# Reshaping an antibody against a Litoreibacter isomerase

Our target was 5-carboxymethyl-2-hydroxymuconate isomerase, an enzyme from Litoreibacter. The site combined a largely nonpolar stretch of helix with loops bearing acidic side chains.

The target sequence: MPHAEIKYSADMSLDTQAMMGLIETTVANHDSGAGAVKSRAYRVEDFQSTHVLITLTLLPKAHRDAAFMNALLADLTAGLKALVDQPCAFSLELAFNGPYYHTDYLQGAAT

The starting antibody Fv: VH: QITLKESGPTLVKPTQTLTLTCTVSGFSLTDYRVHWIRQPPGKALEWLGVIFENDNKRYNAAFMSRLTITKDNSKNQVVLTMNNMDPVDTATYYCARRDKKLRGLDYWGQGTLVTVSS VL: DIQMTQSPSSLSASVGDRVTITCKASQDIINLLAWYQQKPGKAPKLLIYDASSRFTGVPDRFSGSGYGTDFTFTISSLQPEDIATYFCQQFYGGIITFGQGTKLEIK

Folding the sequences together gives this model.
């Protein structure tokens, strides 16, 4: 149940769909059991400095050790930098969910 | 109809400054970035630089000391200025646009040949 | 600094032939490669972007493939109107370099 957020200053024009697609593909290549990445992008009108801030949050699991996370971070960084074609400050953070996290699939009303 | 058209002098003397204007129609310069590319006769295309929707610029490092790209969104114009022209700068100069979602130059001007000679 | 090496520099083929042109990047560019057609005295026209995506209105006989450093452009069945020079172009991080071109002729 990974989640990705792409926050960027409104003075940038980014292909955020391509960036979200790259994040999902890269995560799947490193961890076939991760499932679909839920992602969204935020164009921020109220900002200082031209920038992109990207956060990917994963459940902590035994196989997601430092070596795994550093390899994933390196590949995500390389791919996302290739797609960001304007000068900007670039930041990418991988994080784990805290212990008070619930995730589920909500069904619609019964027929 | 999307169009781009390069205009300016076709003959420039060595050491002079070249100024070319790309006039666009059918799209807004606030929605698309515009590139300048040149092609010396019989040779490969050379990318010169880009002006982005937000007026940020990037230049090819080989030209950045003598190259300036500016624009006026309300006049639909992008302007290339290149100082200290030399006979090796003889080329056809193109402007071309790019959508942020398309990693290719989808519309090009017809090009203008600029000859640099005495 | 990403150099694009295109092969061959020229080739001659018959109508109906399958034509293949390659580009090699000096470093990993993932899939950020485009292909252009340029006829004499005309501006280039975009054919393929993102290595394999056909631009609007481009006939399906034109295709591209590749990832990383090695890229291929194919015309599945050469037509007389396909006489042109073909260029690859890399787009990694918004910096553009072009291949030197492949001149295609009908024999």
């Amino acid at each position: 149940m990974p989640h990705a957020e792409i926050k960027y200053s409104a003075d940038m024009s980014l292909d955020t769909q391509a960036m979200m697609g790259l994040i999902e593909t890269t995560v799947a290549n490193h961890d076939s059991g991760a499932g679909a990445v839920k992602s969204r992008a935020y164009r921020v009108e109220d900002f200082q400095s031209t920038h992109v801030l990207i956060t990917l949050t994963l459940l902590p699991k035994a196989h997601r050790d430092a070596a795994f996370m550093n390899a994933l971070l390196a590949d995500l960084t390389a791919g996302l930098k290739a797609l960001v074609d304007q000068p900007c400050a670039f930041s990418l953070e991988l994080a784990f969910n805290g212990p008070y996290y619930h995730t589920d699939y909500l069904q619609g009303a019964a027929t | 109809q999307i169009t781009l058209k390069e205009s300016g002098p076709t003959l420039v003397k060595p050491t002079q400054t070249l100024t070319l204007t790309c006039t666009v129609s059918g799209f807004s310069l606030t929605d698309y970035r515009v590139h300048w590319i040149r092609q010396p006769p019989g040779k490969a295309l050379e990318w010169l630089g880009v002006i982005f929707e937000n007026d940020n610029k990037r230049y090819n490092a080989a030209f950045m000391s003598r190259l300036t790209i500016t624009k006026d969104n309300s006049k639909n114009q992008v302007v290339l200025t290149m100082n200290n022209m030399d006979p090796v700068d003889t080329a056809t100069y193109y402007c071309a646009r790019r959508d942020k979602k398309l990693r290719g130059l989808d519309y090009w001007g017809q090009g203008t040949l600029v000859t640099v000679s005495s | 600094d990403i150099q694009m090496t295109q092969s061959p520099s020229s080739l001659s083929a018959s109508v109906g032939d399958r034509v293949t042109i390659t580009c090699k990047a000096s470093q990993d560019i993932i899939n950020l490669l485009a292909w252009y057609q340029q006829k004499p005295g005309k501006a280039p026209k975009l054919l393929i972007y993102d290595a394999s995506s056909r631009f609007t209105g481009v006939p399906d006989r034109f295709s591209g493939s590749g990832y990383g450093t090695d890229f291929t452009f194919t015309i599945s069945s050469l037509q007389p109107e396909d006489i042109a020079t073909y260029f690859c172009q890399q787009f990694y991080g918004g910096i553009i370099t072009f291949g030197q071109g492949t001149k295609l002729e009908i024999k």

All the structures and binding outcomes here came from computation, and none was measured. I'll mark heavy-chain residues H: and light-chain residues L:, leave target residues unprefixed, and number each chain sequentially.

At the start, H:R33 and H:R98 formed salt bridges with D85, and H:R103 with D15. Over at the helix, L:L32 and L:Y92 rested against A82, and L:G93 hydrogen-bonded to it, backbone to backbone. A script then chose swaps, each time editing the best design so far, the current lead.

## Variant 1: I to F at position L:30, S to N at L:53, G to K at L:93

This variant ranked far worse than the start, which remained the current lead. Originally, L:I30 grazed L22 and A82, L:S53 had no steady partner, and L:G93 bonded to A82. The variant could not be placed reliably, so its contacts offered no explanation.

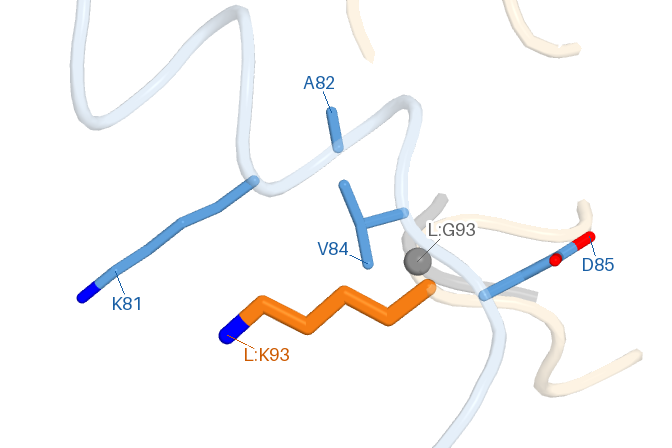
G to K at L:93 near K81, A82, V84 and D85, with the old side chain gray, the new one orange and target residues blue. Dashes in these pictures mark polar contacts in a single prediction; some don't hold up in repeat predictions, and the text doesn't count them.

## Variant 2: F to Y at position H:52, I to F at L:30

Together, these swaps were predicted to boost binding, and both were carried forward. Tyrosine kept phenylalanine's contacts with D85 and Q86, reached P87, and added a hydrogen bond to the D85 backbone. Where isoleucine had only brushed the target, L:F30 lay against A78, G79 and A82. Such small residues plausibly left room for a flat ring, though either swap could have supplied the gain.

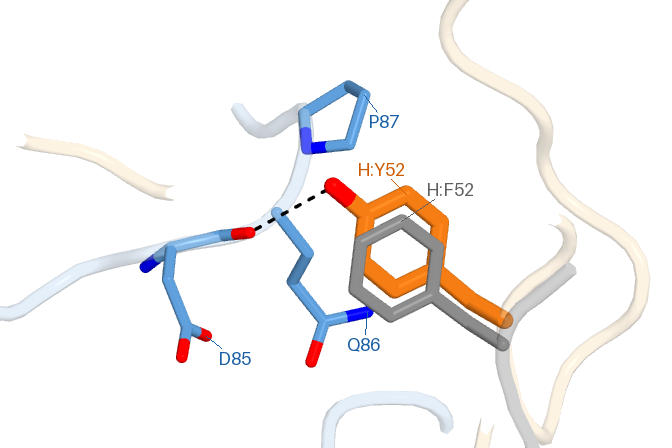
F to Y at H:52, beside D85, Q86 and P87.

## Variant 3: N to R at position H:54, K to L at H:57, G to K at L:94

The calculation strongly disfavored this trio, and it was dropped. In the current lead, H:N54 hydrogen-bonded to the D11 backbone, while H:K57 skimmed P87 and L:G94 skimmed D85. Long, charged replacements may have crowded the interface, but no dependable pose emerged to show it.

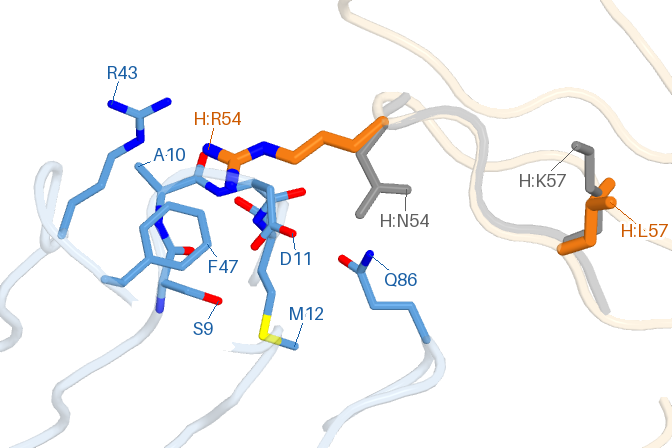
N to R at H:54 and K to L at H:57, laid onto the earlier pose near D11, R43, F47 and Q86.

## Variant 4: L to F at position L:32, Y to F at L:92

This pair underperformed in silico and was not kept. Both phenylalanines preserved the old contacts, L:F32 with A82 and L83, and L:F92 with A82. Elsewhere, though, L:F30 lost A82 and H:R58 lost P87, so the cost may have fallen on other residues.

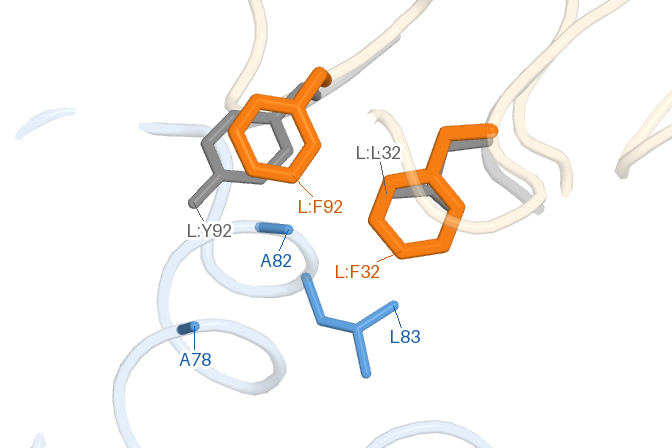
L to F at L:32 and Y to F at L:92, with A78, A82 and L83.

## Variant 5: R to G at position H:33, K to Q at H:57, R to Y at H:98

These swaps were predicted to diminish binding sharply, and the current lead stood. Both arginines had paired with D85, and H:R33 also bonded to the S13 backbone; H:K57 only grazed P87. The new pose was uncertain, but removing both positive partners of an aspartate seemed a likely cause.

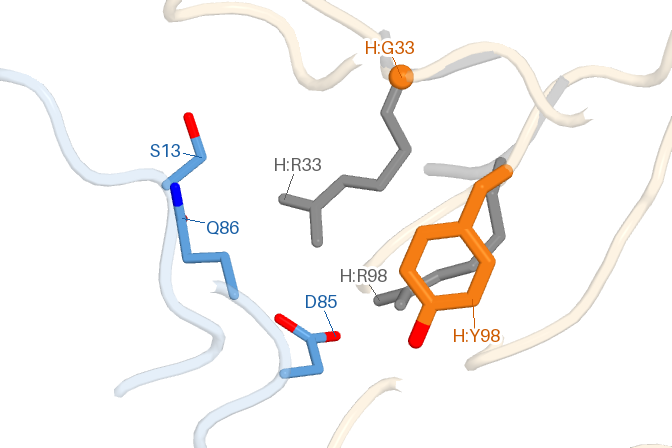
R to G at H:33 and R to Y at H:98, overlaid on the earlier pose with S13, D85 and Q86.

## Variant 6: N to Q at position H:56, K to L at H:101

This variant ranked better and became the current lead. Asparagine had scarcely reached P87. Glutamine, one carbon longer, settled against it and hydrogen-bonded to its backbone and to Q86. At H:101, leucine leaned on D15 as lysine had. Extra reach was the more visible explanation, although the swaps were never separated.

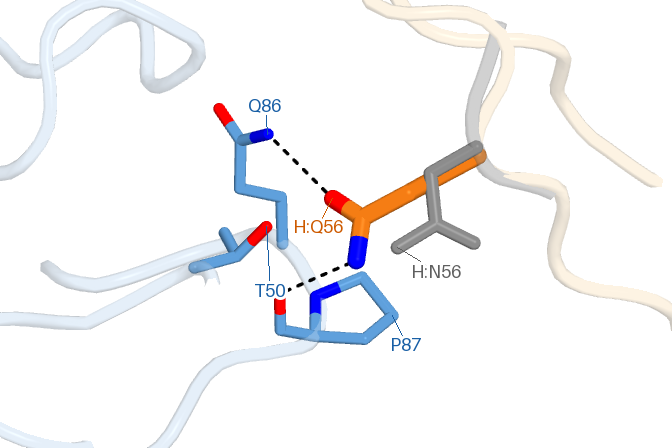
N to Q at H:56, with T50, Q86 and P87.

## Variant 7: F to K at position L:91, G to K at L:93

The two lysines were predicted to be very damaging, and neither was kept. L:F91 had rested against D85, whereas L:K91 found no stable partner. L:K93 met K81 but lacked glycine's backbone bond to A82. Heavy-chain contacts also rearranged, with H:L102 gaining S13 and L14 while backbone bonds to S13 and D11 disappeared, suggesting a disturbance across the interface.

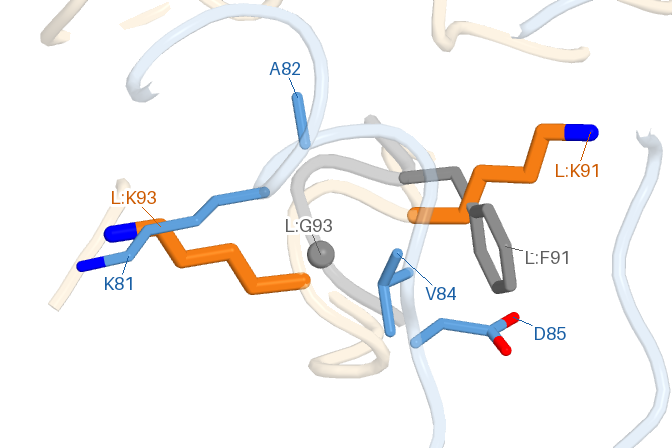
F to K at L:91 and G to K at L:93, near K81, A82, V84 and D85.

## Variant 8: R to H at position H:33, N to S at H:54, F to T at L:30

This combination ranked far below the current lead and was discarded. It shortened the side chains that had engaged D85, D11 and the helix, and histidine, being mostly neutral, would probably replace arginine's charge poorly. Without a trustworthy pose, the blame could not be divided.

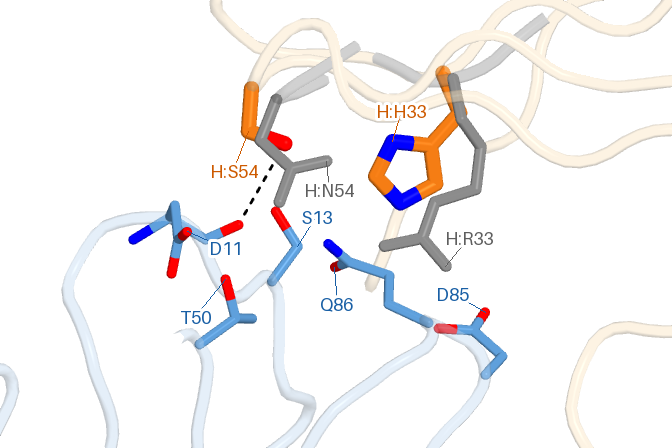
R to H at H:33 and N to S at H:54, with D11, S13 and D85.

## Variant 9: Y to F at position H:52, L to I at H:101, G to A at L:94

These swaps were heavily disfavored by the calculation and left behind. Without the hydroxyl, H:F52 kept Q86 and P87 but lost the bond to the D85 backbone. H:I101 still met D15, and L:A94 still skimmed D85. Hydrogen bonds from H:R33 and H:N54 rearranged, and H:Q56 lost its bond to Q86. The result fitted a useful role for the hydroxyl without isolating it.

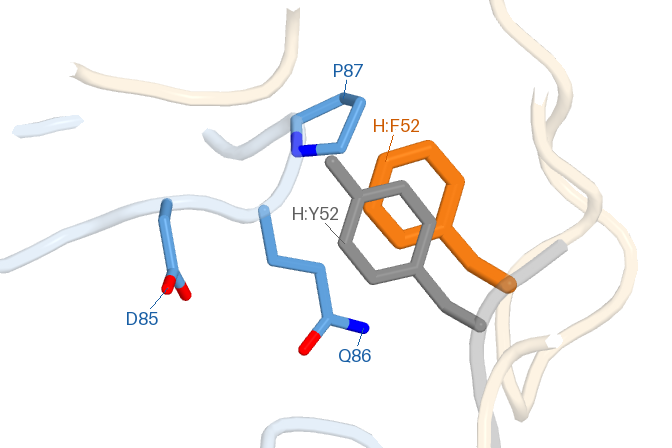
Y to F at H:52, beside D85, Q86 and P87.

## Variant 10: D to K at position H:99, D to A at H:106, S to T at L:53

This variant outperformed the current lead in silico and replaced it. None of these positions steadily touched the target, before or after. Elsewhere, H:N54 gained a hydrogen bond to D11, while H:Y52 lost its packing against D85 and H:K100 against S13. Those contacts did not clearly explain the gain. Perhaps a more positive heavy-chain loop suited the acidic site, or its shape changed.

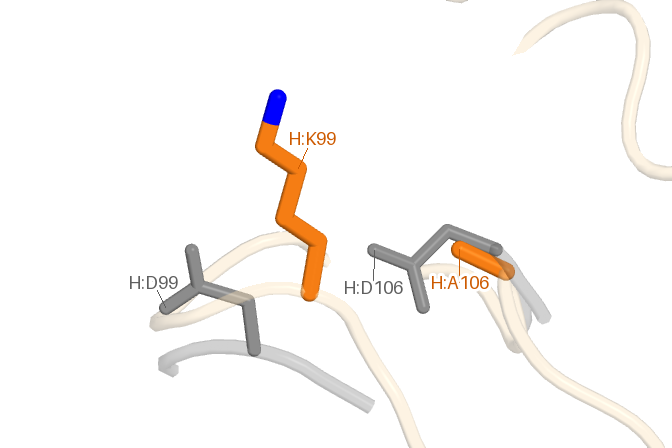
D to K at H:99 and D to A at H:106, with no target residue close enough to draw.

## Variant 11: R to K at position H:33, F to I at L:30, G to L at L:93

Predicted binding diminished greatly, so the current lead stayed. Lysine preserved the salt bridge to D85, but L:I30 merely brushed G79 where the ring had covered the helix. L:L93 traded the A82 backbone bond for contact with K81. The pose shifted, and H:N54 lost its bond to D11. I would suspect the loosened hold on the helix.

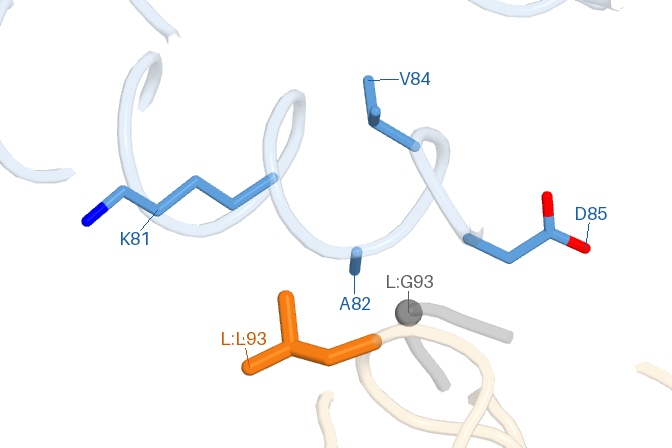
G to L at L:93, near K81, A82, V84 and D85.

## Variant 12: Q to Y at position H:56, G to S at L:94

This pair ranked much worse and was set aside. H:Q56 had lain against P87 and bonded to its backbone, while L:G94 lightly touched D85. Either larger replacement might have fitted poorly, but the modelled complex was too uncertain to tell.

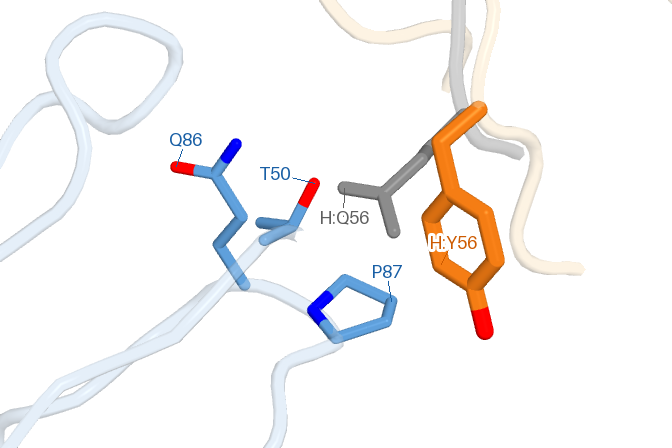
Q to Y at H:56, placed on the earlier pose with T50, Q86 and P87.

## Variant 13: N to Y at position H:54, G to K at L:94

The calculation strongly disfavored these swaps, and neither went forward. They put bulk in place of the asparagine bonded to D11 and the glycine beside D85, and no reliable placement followed. Every replacement of L:G94 had accompanied a large decline, hinting at limited room or a need for glycine's flexibility.

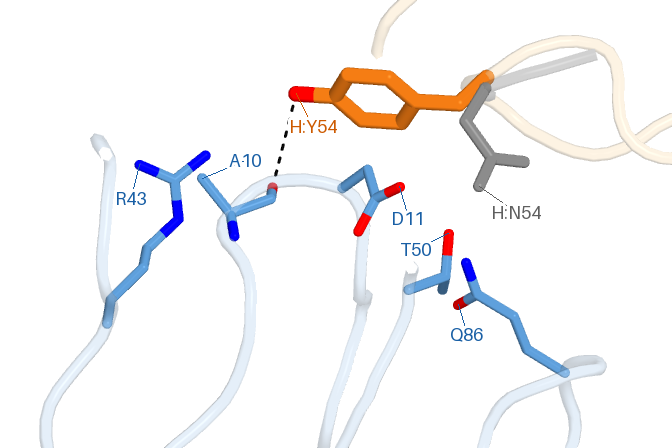
N to Y at H:54, among A10, D11, R43, T50 and Q86.

## Variant 14: R to K at position H:98, F to L at L:30

This variant underperformed badly in silico, leaving the current lead unchanged. H:K98 kept the positive charge but lost the salt bridge to D85, perhaps lacking arginine's reach and forked tip. L:L30 retained A82 but gave up A78 and G79. Preserving charge and nonpolar character was apparently not enough.

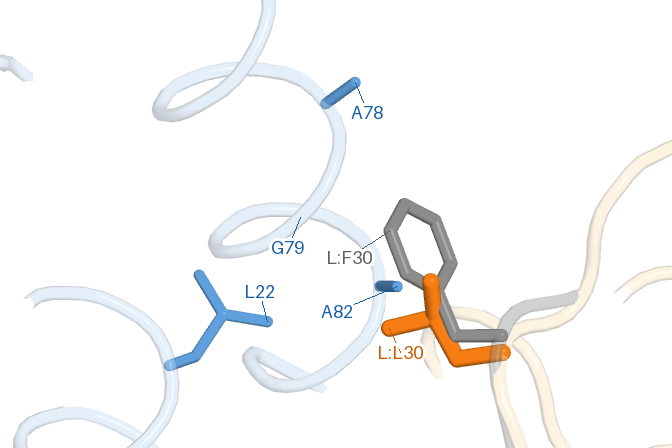
F to L at L:30, with L22, A78, G79 and A82.

## Variant 15: L to N at position H:101, G to D at L:93

These swaps were predicted to be highly damaging and were not adopted. Leucine had contacted S13 and D15; asparagine kept only D15. L:D93 lost the A82 backbone bond and merely grazed K81, A82, V84 and D85, although H:R33 gained a bond to the D85 backbone. Repulsion from D85 was possible, but lysine and leucine had also lost the A82 bond, pointing toward size or backbone geometry.

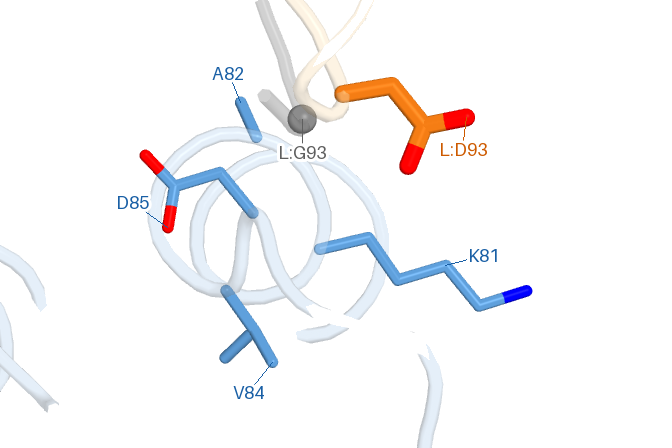
G to D at L:93, near K81, A82, V84 and D85.

## The final design

The overall best was variant 10, which also carried the swaps from variants 2 and 6. It ranked far better than the start, with a confidently predicted interface.

Its sequence: VH: QITLKESGPTLVKPTQTLTLTCTVSGFSLTDYRVHWIRQPPGKALEWLGVIYENDQKRYNAAFMSRLTITKDNSKNQVVLTMNNMDPVDTATYYCARRKKLLRGLAYWGQGTLVTVSS VL: DIQMTQSPSSLSASVGDRVTITCKASQDIFNLLAWYQQKPGKAPKLLIYDASTRFTGVPDRFSGSGYGTDFTFTISSLQPEDIATYFCQQFYGGIITFGQGTKLEIK

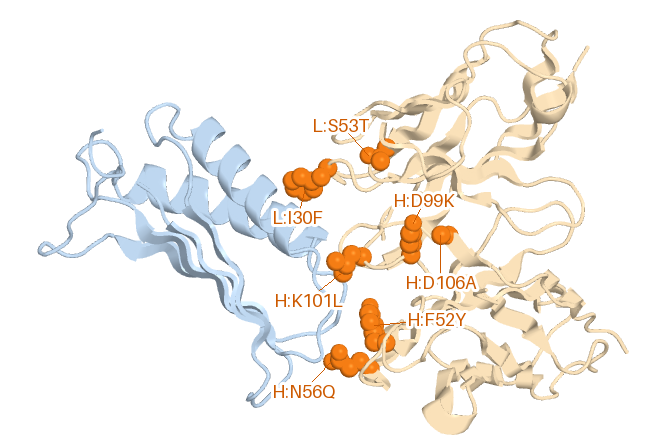
The whole final complex, target pale blue and binder pale orange, with side chains that differ from the start as orange spheres.

So what did this target want? At its acidic loops, the predictions favored arginines at H:33 and H:98 facing D85, while H:R103, never varied, paired with D15. Around them, they favored hydrogen-bonding side chains of suitable reach: H:Y52 for the D85 backbone, H:N54 for D11 and H:Q56 for the P87 backbone. H:L101 and L:F91 added packing, and a less acidic heavy-chain loop may have helped.

At the helix, they favored a broad ring at L:30 over A78, G79 and A82, supported by L:L32 and L:Y92, with glycine at L:93 bonding to the backbone.

The changes to avoid were replacing the glycines at L:93 and L:94, exchanging the arginines facing D85 or the asparagine facing D11, and shrinking L:F30. Because the swaps always came in groups, each of these preferences remained an inference.